Q: The target is a DUF3168 domain-containing protein: MRQECGSRSKEIDIFIEMSLLIGEHISSVLGLSAVVASKFGERIFPIVIPEGISQYPYIVYGGLSIQPDYTKDGAGQDNTQVQVTVVGKGASETIEMANEIRYKLEGVRAGYAKFTVNDCTVSSIDVEYLQEIDAYAVNIVFNFKTNDK

The starting minibinder is: GPPGYRYTLNFFALSPQAGILPGVAVNITLDFPEPPTVEELLEEVDEAFDELLAETDDPAFRRSLRRARRQFRRMIRQQQ

In silico complex, binder last:
């Protein structure tokens, strides 16, 4: 039989809220760091910043991710790419702070109720100027290796 | 038949119809009958964003969509 099994398909869903399990890991690691707390305070936001925020620097995590999902027979350990963004008023300062965030997450393993984090590597780092708020954003894309429980 | 391959893209986009947050979470699920090449994955991602962009005239939402598309394209090309 030469019929192709399955076809490409696409589904787009829009939600009022977002669920991102790896966010538990990111918030736990960064939230327990004294160095992160000294620089960012409590300004470590899941997904989006609160309206009206004007204090810098801050971190937004998990507002963008990509996850390949395979069947059990065709997939190994899950690999989820998640963006963590550091926003600050000076370019050099923001880059330096982003490197500190990188080192706090890179290579860290941990277990949670529904999953484990087995590894974390950096896929890319890029810097952009956010004209609308006159600030620099450093976008770090992490690759998290995870297993579900 | 061959195993299915699925990519799930999640992002937040600004929208004037937002609920508690100042925007909406968008989930794009792409299913392939065979493992896609990078270019095949990028093609489907671009089509998904074209569909989203075609459904709105709101400048802030459109800007969020274009930013997300650019970021996903970068992420996909750097999977190697």
């Amino acid at each position: 039989m030469r019929q192709e099994c399955g076809s490409r398909s696409k589904e787009i869903d829009i939600f009022i809220e977002m669920s991102l399990l790896i966010g538990e890991h990111i918030s736990s690691v960064l939230g327990l760091s004294a160095v992160v707390a000294s620089k960012f305070g409590e300004r470590i936001f899941p997904i989006v910043i609160p309206e009206g925020i004007s204090q810098y620097p801050y971190i937004v995590y998990g507002g963008l991710s990509i996850q390949p999902d395979y069947t059990k027979d065709g997939a190994g350990q899950d690999n989820t790419q998640v963006q963590v963004t550091v926003v600050g008023k000076g370019a050099s300062e923001t880059i330096e702070m982003a490197n500190e965030i990188r080192y706090k997450l890179e290579g860290v393993r941990a277990g949670y109720a529904k999953f484990t984090v087995n590894d974390c590597t950096v896929s890319s780092i890029d810097v952009e100027y956010l004209q609308e708020i006159d600030a620099y954003a450093v976008n770090i894309v992490f690759n998290f290796k995870t297993n579900d429980k | 038949g061959p195993p299915g391959y699925r990519y799930t893209l999640n992002f937040f986009a600004l929208s004037p119809q937002a609920g508690i947050l100042p925007g909406v979470a968008v989930n794009i699920t792409l299913d392939f009958p065979e493992p896609p090449t990078v270019e095949e994955l990028l093609e489907e991602v671009d089509e998904a964003f074209d569909e989203l962009l075609a459904e709105t005239d709101d400048p802030a939402f459109r800007r969020s969509l274009r930013r997300a598309r650019r970021q996903f394209r970068r992420m996909i090309r750097q999977q190697q």

A: Every structure and binding outcome here comes from computation, not experiment.

Q: Would you expect the binder mutations I20→G and A25→G to destabilise the complex?

A: No, predicted stability stays about the same, so the starting sequence remains the working design. Position 20 has no lasting target contact either way. G25 gives up alanine's packing against target F15 and M18 but keeps the backbone hydrogen bond to F15, suggesting that this packing adds little.

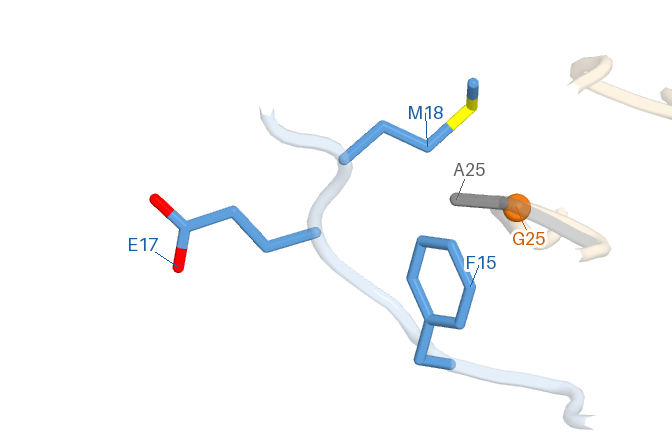
A25→G is shown with the old side chain in gray, the new residue in orange, and target F15, E17 and M18 in blue. In every panel, a dashed line is a polar contact in that particular model; the text follows the consensus of the predictions, so the two can differ.

Q: Which direction does binding move with V26→I?

A: Upward, in the prediction, and this mutant becomes the working design. Both side chains only graze target I12, D13 and I14, so the contacts don't explain the gain.

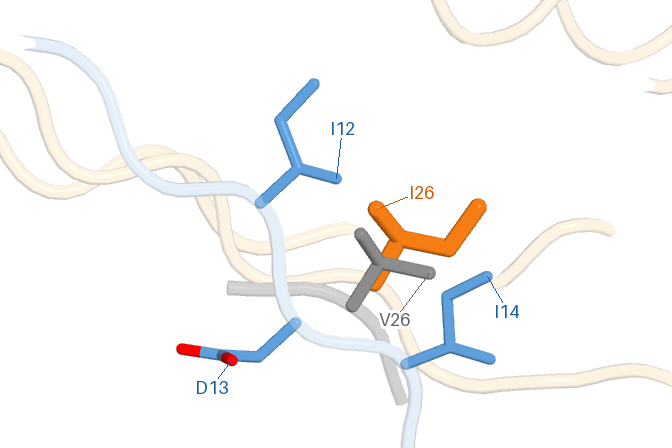
V26→I is shown beside target I12, D13 and I14.

Q: Do P16→A and P22→R strengthen the binder's hold?

A: Yes, predicted binding strengthens greatly, and both carry forward. Neither proline has a steady contact, whereas A16, in a loop, rests against target E132, and R22, in the second strand, forms a salt bridge with target E51. The binder also shifts, its F12 trading target V48 and G63 for Y61, G62 and Q83. Neither mutation can be credited alone.

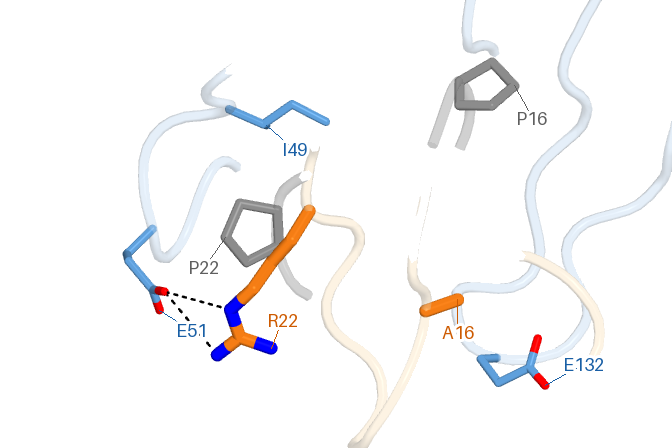
P16→A and P22→R are shown with target I49, E51 and E132, the old binder overlaid on the new pose.

Q: Would you expect A25→P with E55→Q to destabilise the complex?

A: No, the complex is likely stabilised, and both join the working design. A25 packs only against target F15, while P25 also reaches I16 and I47 and regains a backbone hydrogen bond to F15. Its ring plausibly suits this hydrophobic patch. Position 55, in the first helix, stays clear of the target, though its contribution cannot be excluded.

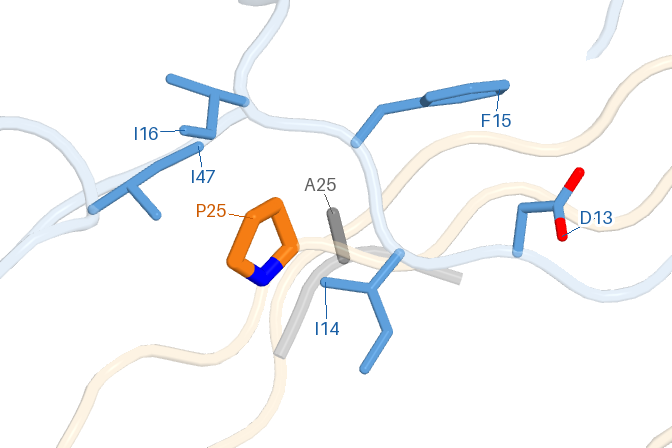
A25→P is shown with target F15, I16 and I47.

Q: Which way does binding go with R67→K?

A: Downward, as modelled, so R67 stays. From the second helix, either residue forms salt bridges with target D126 and E128, but lysine packs against D126 instead of N139. Arginine's reach and flat tip may matter beyond its charge.

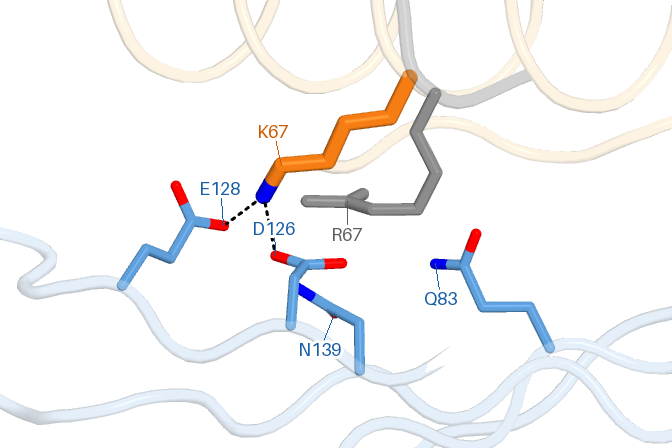
R67→K is shown with target D126, E128 and N139.

Q: Does L21→V tighten the hold on the target?

A: No, predicted binding gets weaker. The loop residue L21 nestles among target I49, Y58, V87, L130 and I133. Valine keeps only the packing with V87, and new backbone hydrogen bonds apparently cannot compensate. It seems too short to fill this hydrophobic pocket.

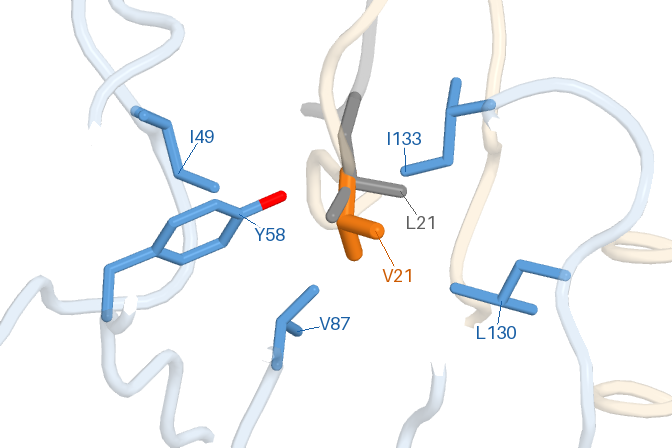
L21→V is shown among target I49, Y58, V87, L130 and I133.

Q: Would R22→Y with Q71→Y destabilise the complex?

A: Yes, it is likely destabilised severely. In the working design R22 now merely brushes target I49, as does tyrosine. In the second helix, Y71 exchanges glutamine's hydrogen bonds to target S123 and S124 for one to Q81. The binder moves, and its F12 and P25 lose some packing. The bulky ring at 71 may be responsible, but it isn't tested alone.

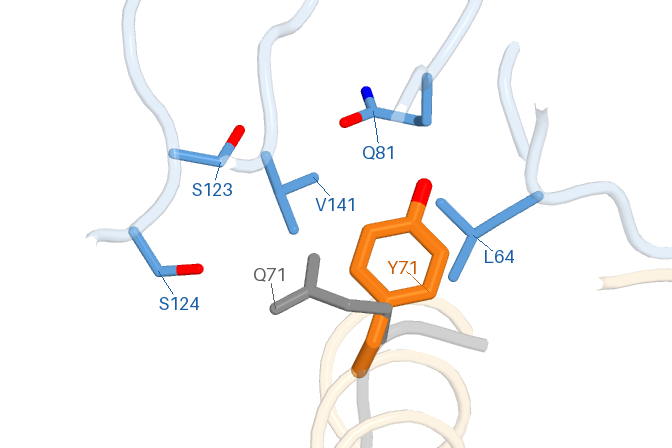
Q71→Y is shown with target L64, Q81, S123, S124 and V141.

Q: Which direction does binding move with T8→D?

A: Nowhere; the prediction is roughly flat, and T8 stays. Aspartate sits near the like-charged target E11 and the pose changes, but this first-strand position keeps its backbone hydrogen bond to target Q67. That bond may matter more than the side chain.

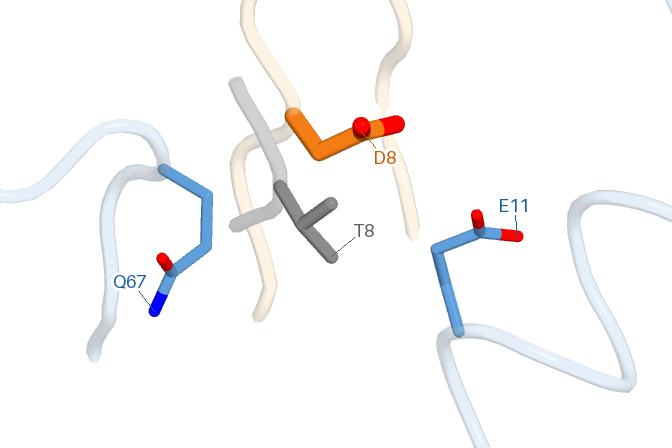
T8→D is shown with target E11 and Q67.

Q: Does P25→R strengthen binding?

A: No, computed binding is much weaker. Arginine retains the backbone bond and packing with target F15 but loses I16 and I47. This supports the idea that the patch prefers a compact, nonpolar ring to a long, charged chain.

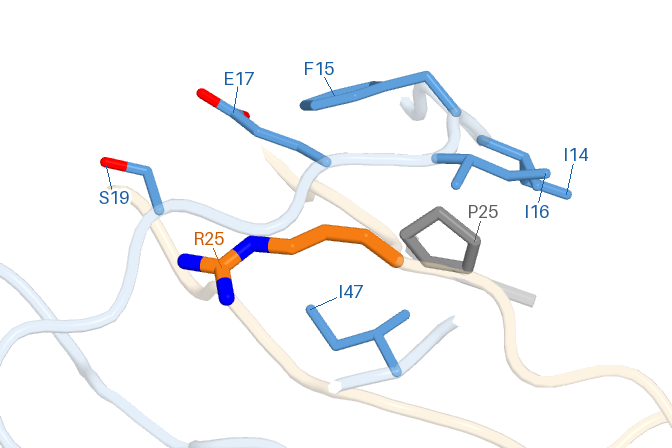
P25→R is shown with target F15, I16, E17 and I47.

Q: Would you expect A16→R to destabilise the complex?

A: Yes, heavily, according to the prediction. Alanine lies against target E132, so a positive charge might seem attractive, yet the mutant cannot be placed reliably on the target. Crowding is possible, but there are no dependable contacts to confirm it.

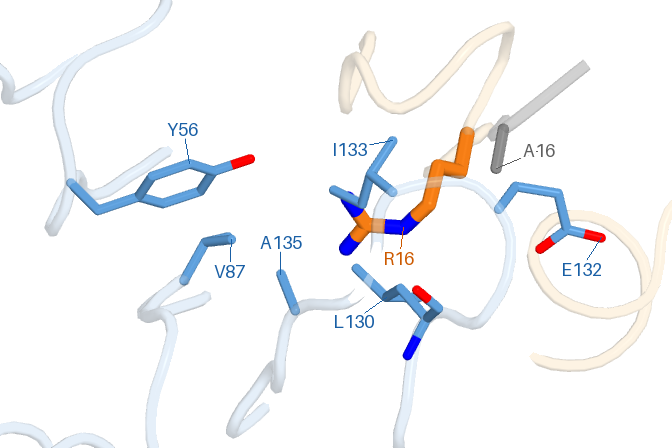
A16→R is overlaid on the earlier design's pose, near target L130, E132 and I133.

Q: Where does binding go with I28→W?

A: It is predicted to stay about level, so I28 remains. Isoleucine, in the second strand, lies against target I12, while tryptophan meets target R2 in a shifted pose. Binder L41 gains contact with target I66 as binder P25 loses some packing, so gains and losses may cancel.

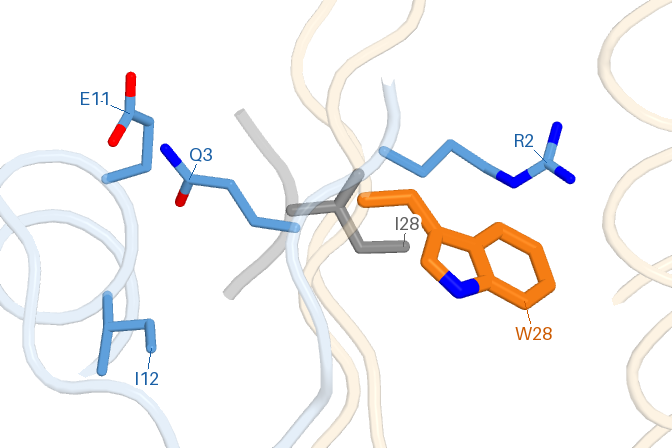
I28→W is shown with target R2, Q3, E11 and I12.

Q: Do A48→I and Q71→H improve the binder's grip?

A: No, modelled binding weakens. A48, in the first helix, skims target K10 and I12, while isoleucine makes no lasting contact. H71 keeps the hydrogen bond to target S124 but loses the one to S123, along with packing against L64, and the binder shifts. Both ring replacements at 71 drop the S123 bond, hinting that glutamine fits better, though each comes with another mutation.

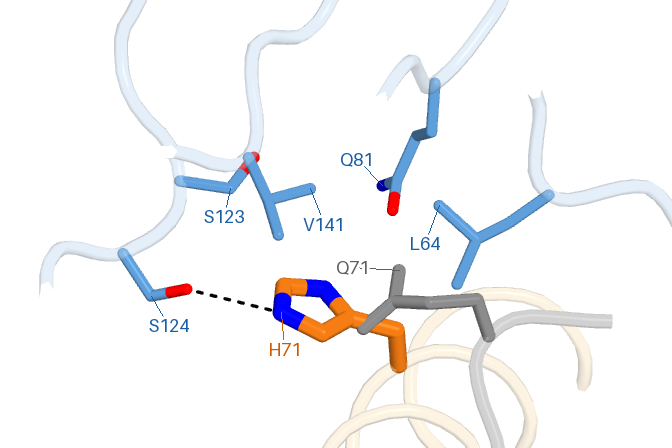
Q71→H is shown with target L64, S123, S124 and V141.

Q: Would T8→L with M75→R make the complex less stable?

A: Yes, likely far less stable. In the working design, T8 pairs with the backbone of target Q67, and M75, in the second helix, leans on target Q81. The mutant has no trustworthy pose, so contacts cannot show which mutation is responsible.

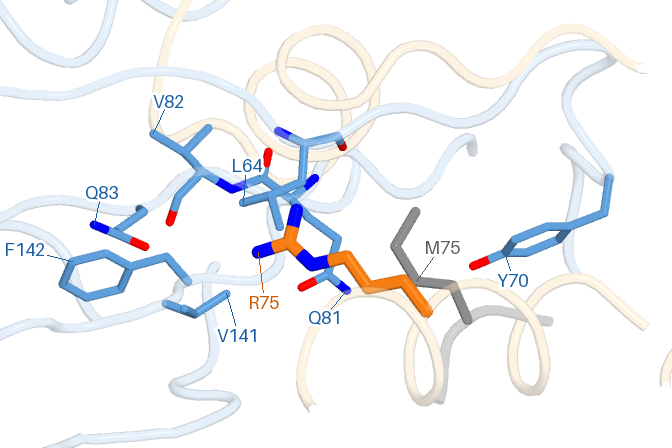
M75→R is overlaid on the earlier design's pose, near target L64, Q81 and V141.

Q: Which direction does binding move with G23→W?

A: Sharply downward, in the prediction. Glycine, in the second strand, hardly meets target I47 and I49, while tryptophan presses against both, plus V60 and T85. However, the binder is displaced, and its P25 loses packing with target F15, I16 and I47. The added bulk seems to pry the neighbouring patch apart.

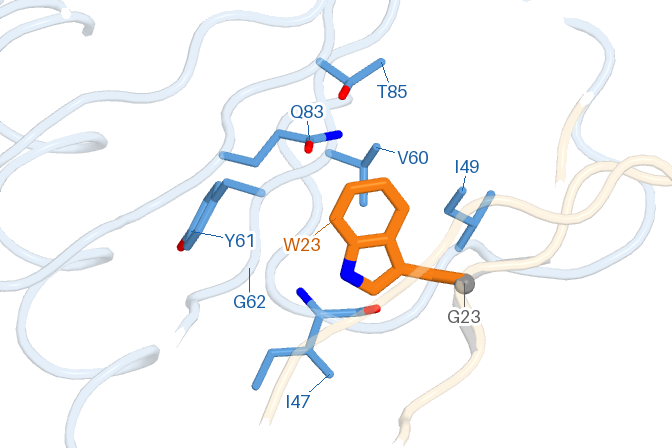
G23→W is shown with target I47, I49, V60 and T85, the old binder overlaid on the new pose.

Q: Do R67→I and R74→K strengthen the hold?

A: No, the predicted hold is far weaker. I67 touches target D126 but cannot form salt bridges with D126 or E128. Further along the helix, K74 keeps the hydrogen bond to the backbone of target S123 but loses the one to its side chain. Removing charge beside the acidic patch is a plausible cause, though not an isolated one.

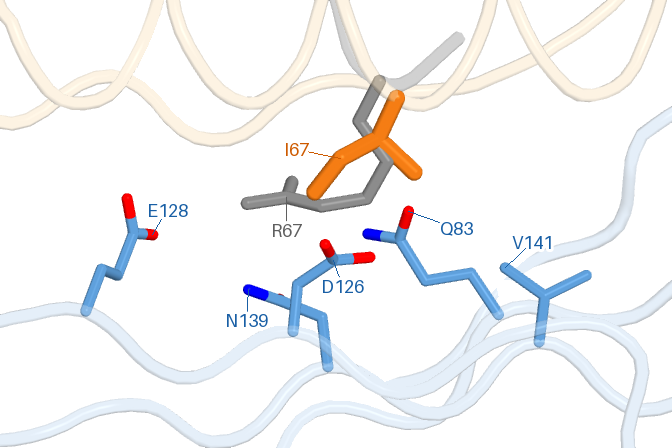
R67→I is shown with target D126, E128 and N139.

Q: Would you expect L14→K with I26→E to destabilise the complex?

A: Yes, a large loss of stability is predicted. Both original residues touch the target only lightly. K14, in the first strand, gains a hydrogen bond to target T85, while E26 has no steady contact. The binder repositions, and its F12 and L21 shed some packing. Charges at these sites may disturb the nearby hydrophobic contacts.

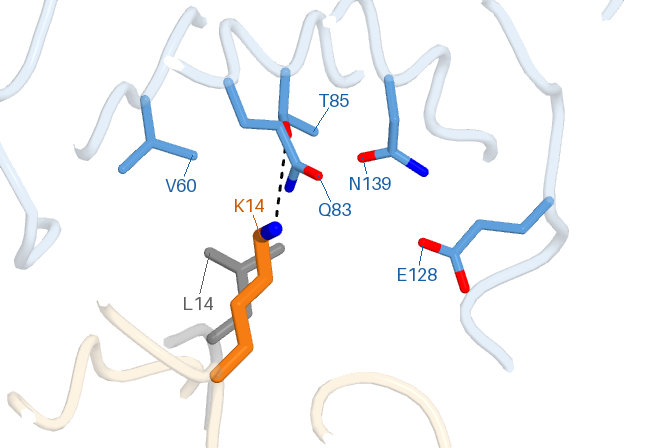
L14→K is shown with target V60, T85, E128 and N139.

Q: Which way does binding move with V24→E and F72→Q?

A: Steeply downward, as computed. E24 loses valine's contact with target I14. F72, in the second helix, covers target L64, S65 and I66, whereas glutamine packs only against I66 and hydrogen-bonds to the S65 backbone. The pose changes, and the second strand loses backbone bonds to target E11 and D13. Polar residues probably suit these greasy surfaces poorly, though their separate effects are unknown.

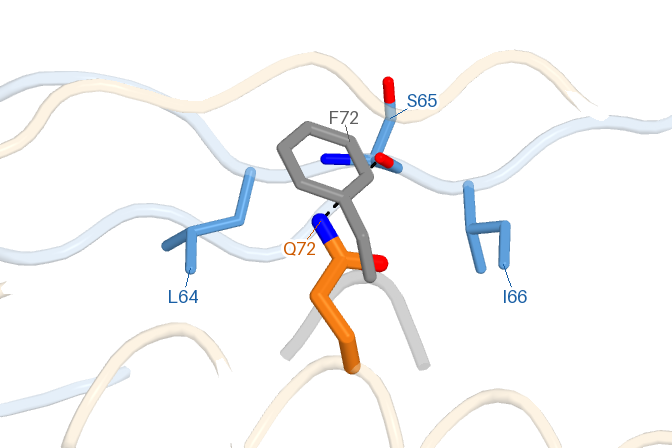
F72→Q is shown with target L64, S65 and I66.

Q: Which design comes out best overall?

A: The one carrying P16→A, P22→R, A25→P, V26→I and E55→Q, which is predicted to bind far better than the start: GPPGYRYTLNFFALSAQAGILRGVPINITLDFPEPPTVEELLEEVDEAFDELLAQTDDPAFRRSLRRARRQFRRMIRQQQ

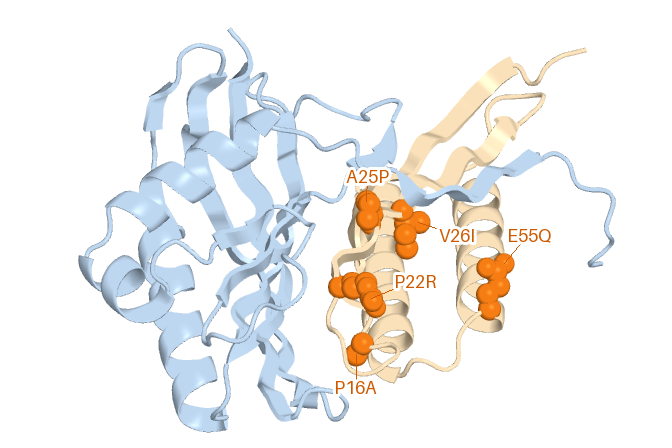
The final complex is shown with the target in pale blue, the binder in pale orange, and side chains that differ from the start as orange spheres.

Q: What does this target want from a binder?

A: The predictions favor strands that pair backbone to backbone with it: binder T8 and N10 with target Q67 and S65, and binder P25, N27, T29 and D31 with target F15, D13, E11 and S9.

Around that frame they favor nonpolar side chains that fit. Binder L21 fills the pocket by target Y58 and V87, binder F12 and P25 meet target I47, binder V24 covers target I14, and binder F72 lies across target L64 to I66. Isoleucine is preferred to valine at binder position 26, for unclear reasons. On the second helix, arginine at 67 suits target D126 and E128, while Q71 and R74 supply hydrogen bonds around target S123.

They disfavor bulky replacements for binder A16 and G23, a shorter side chain at 21, arginine at 25 and lysine at 67. Less certainly, since the mutations come in pairs, they also disfavor charges at 14, 24, 26 and 75, rings at 71 and a polar residue at 72.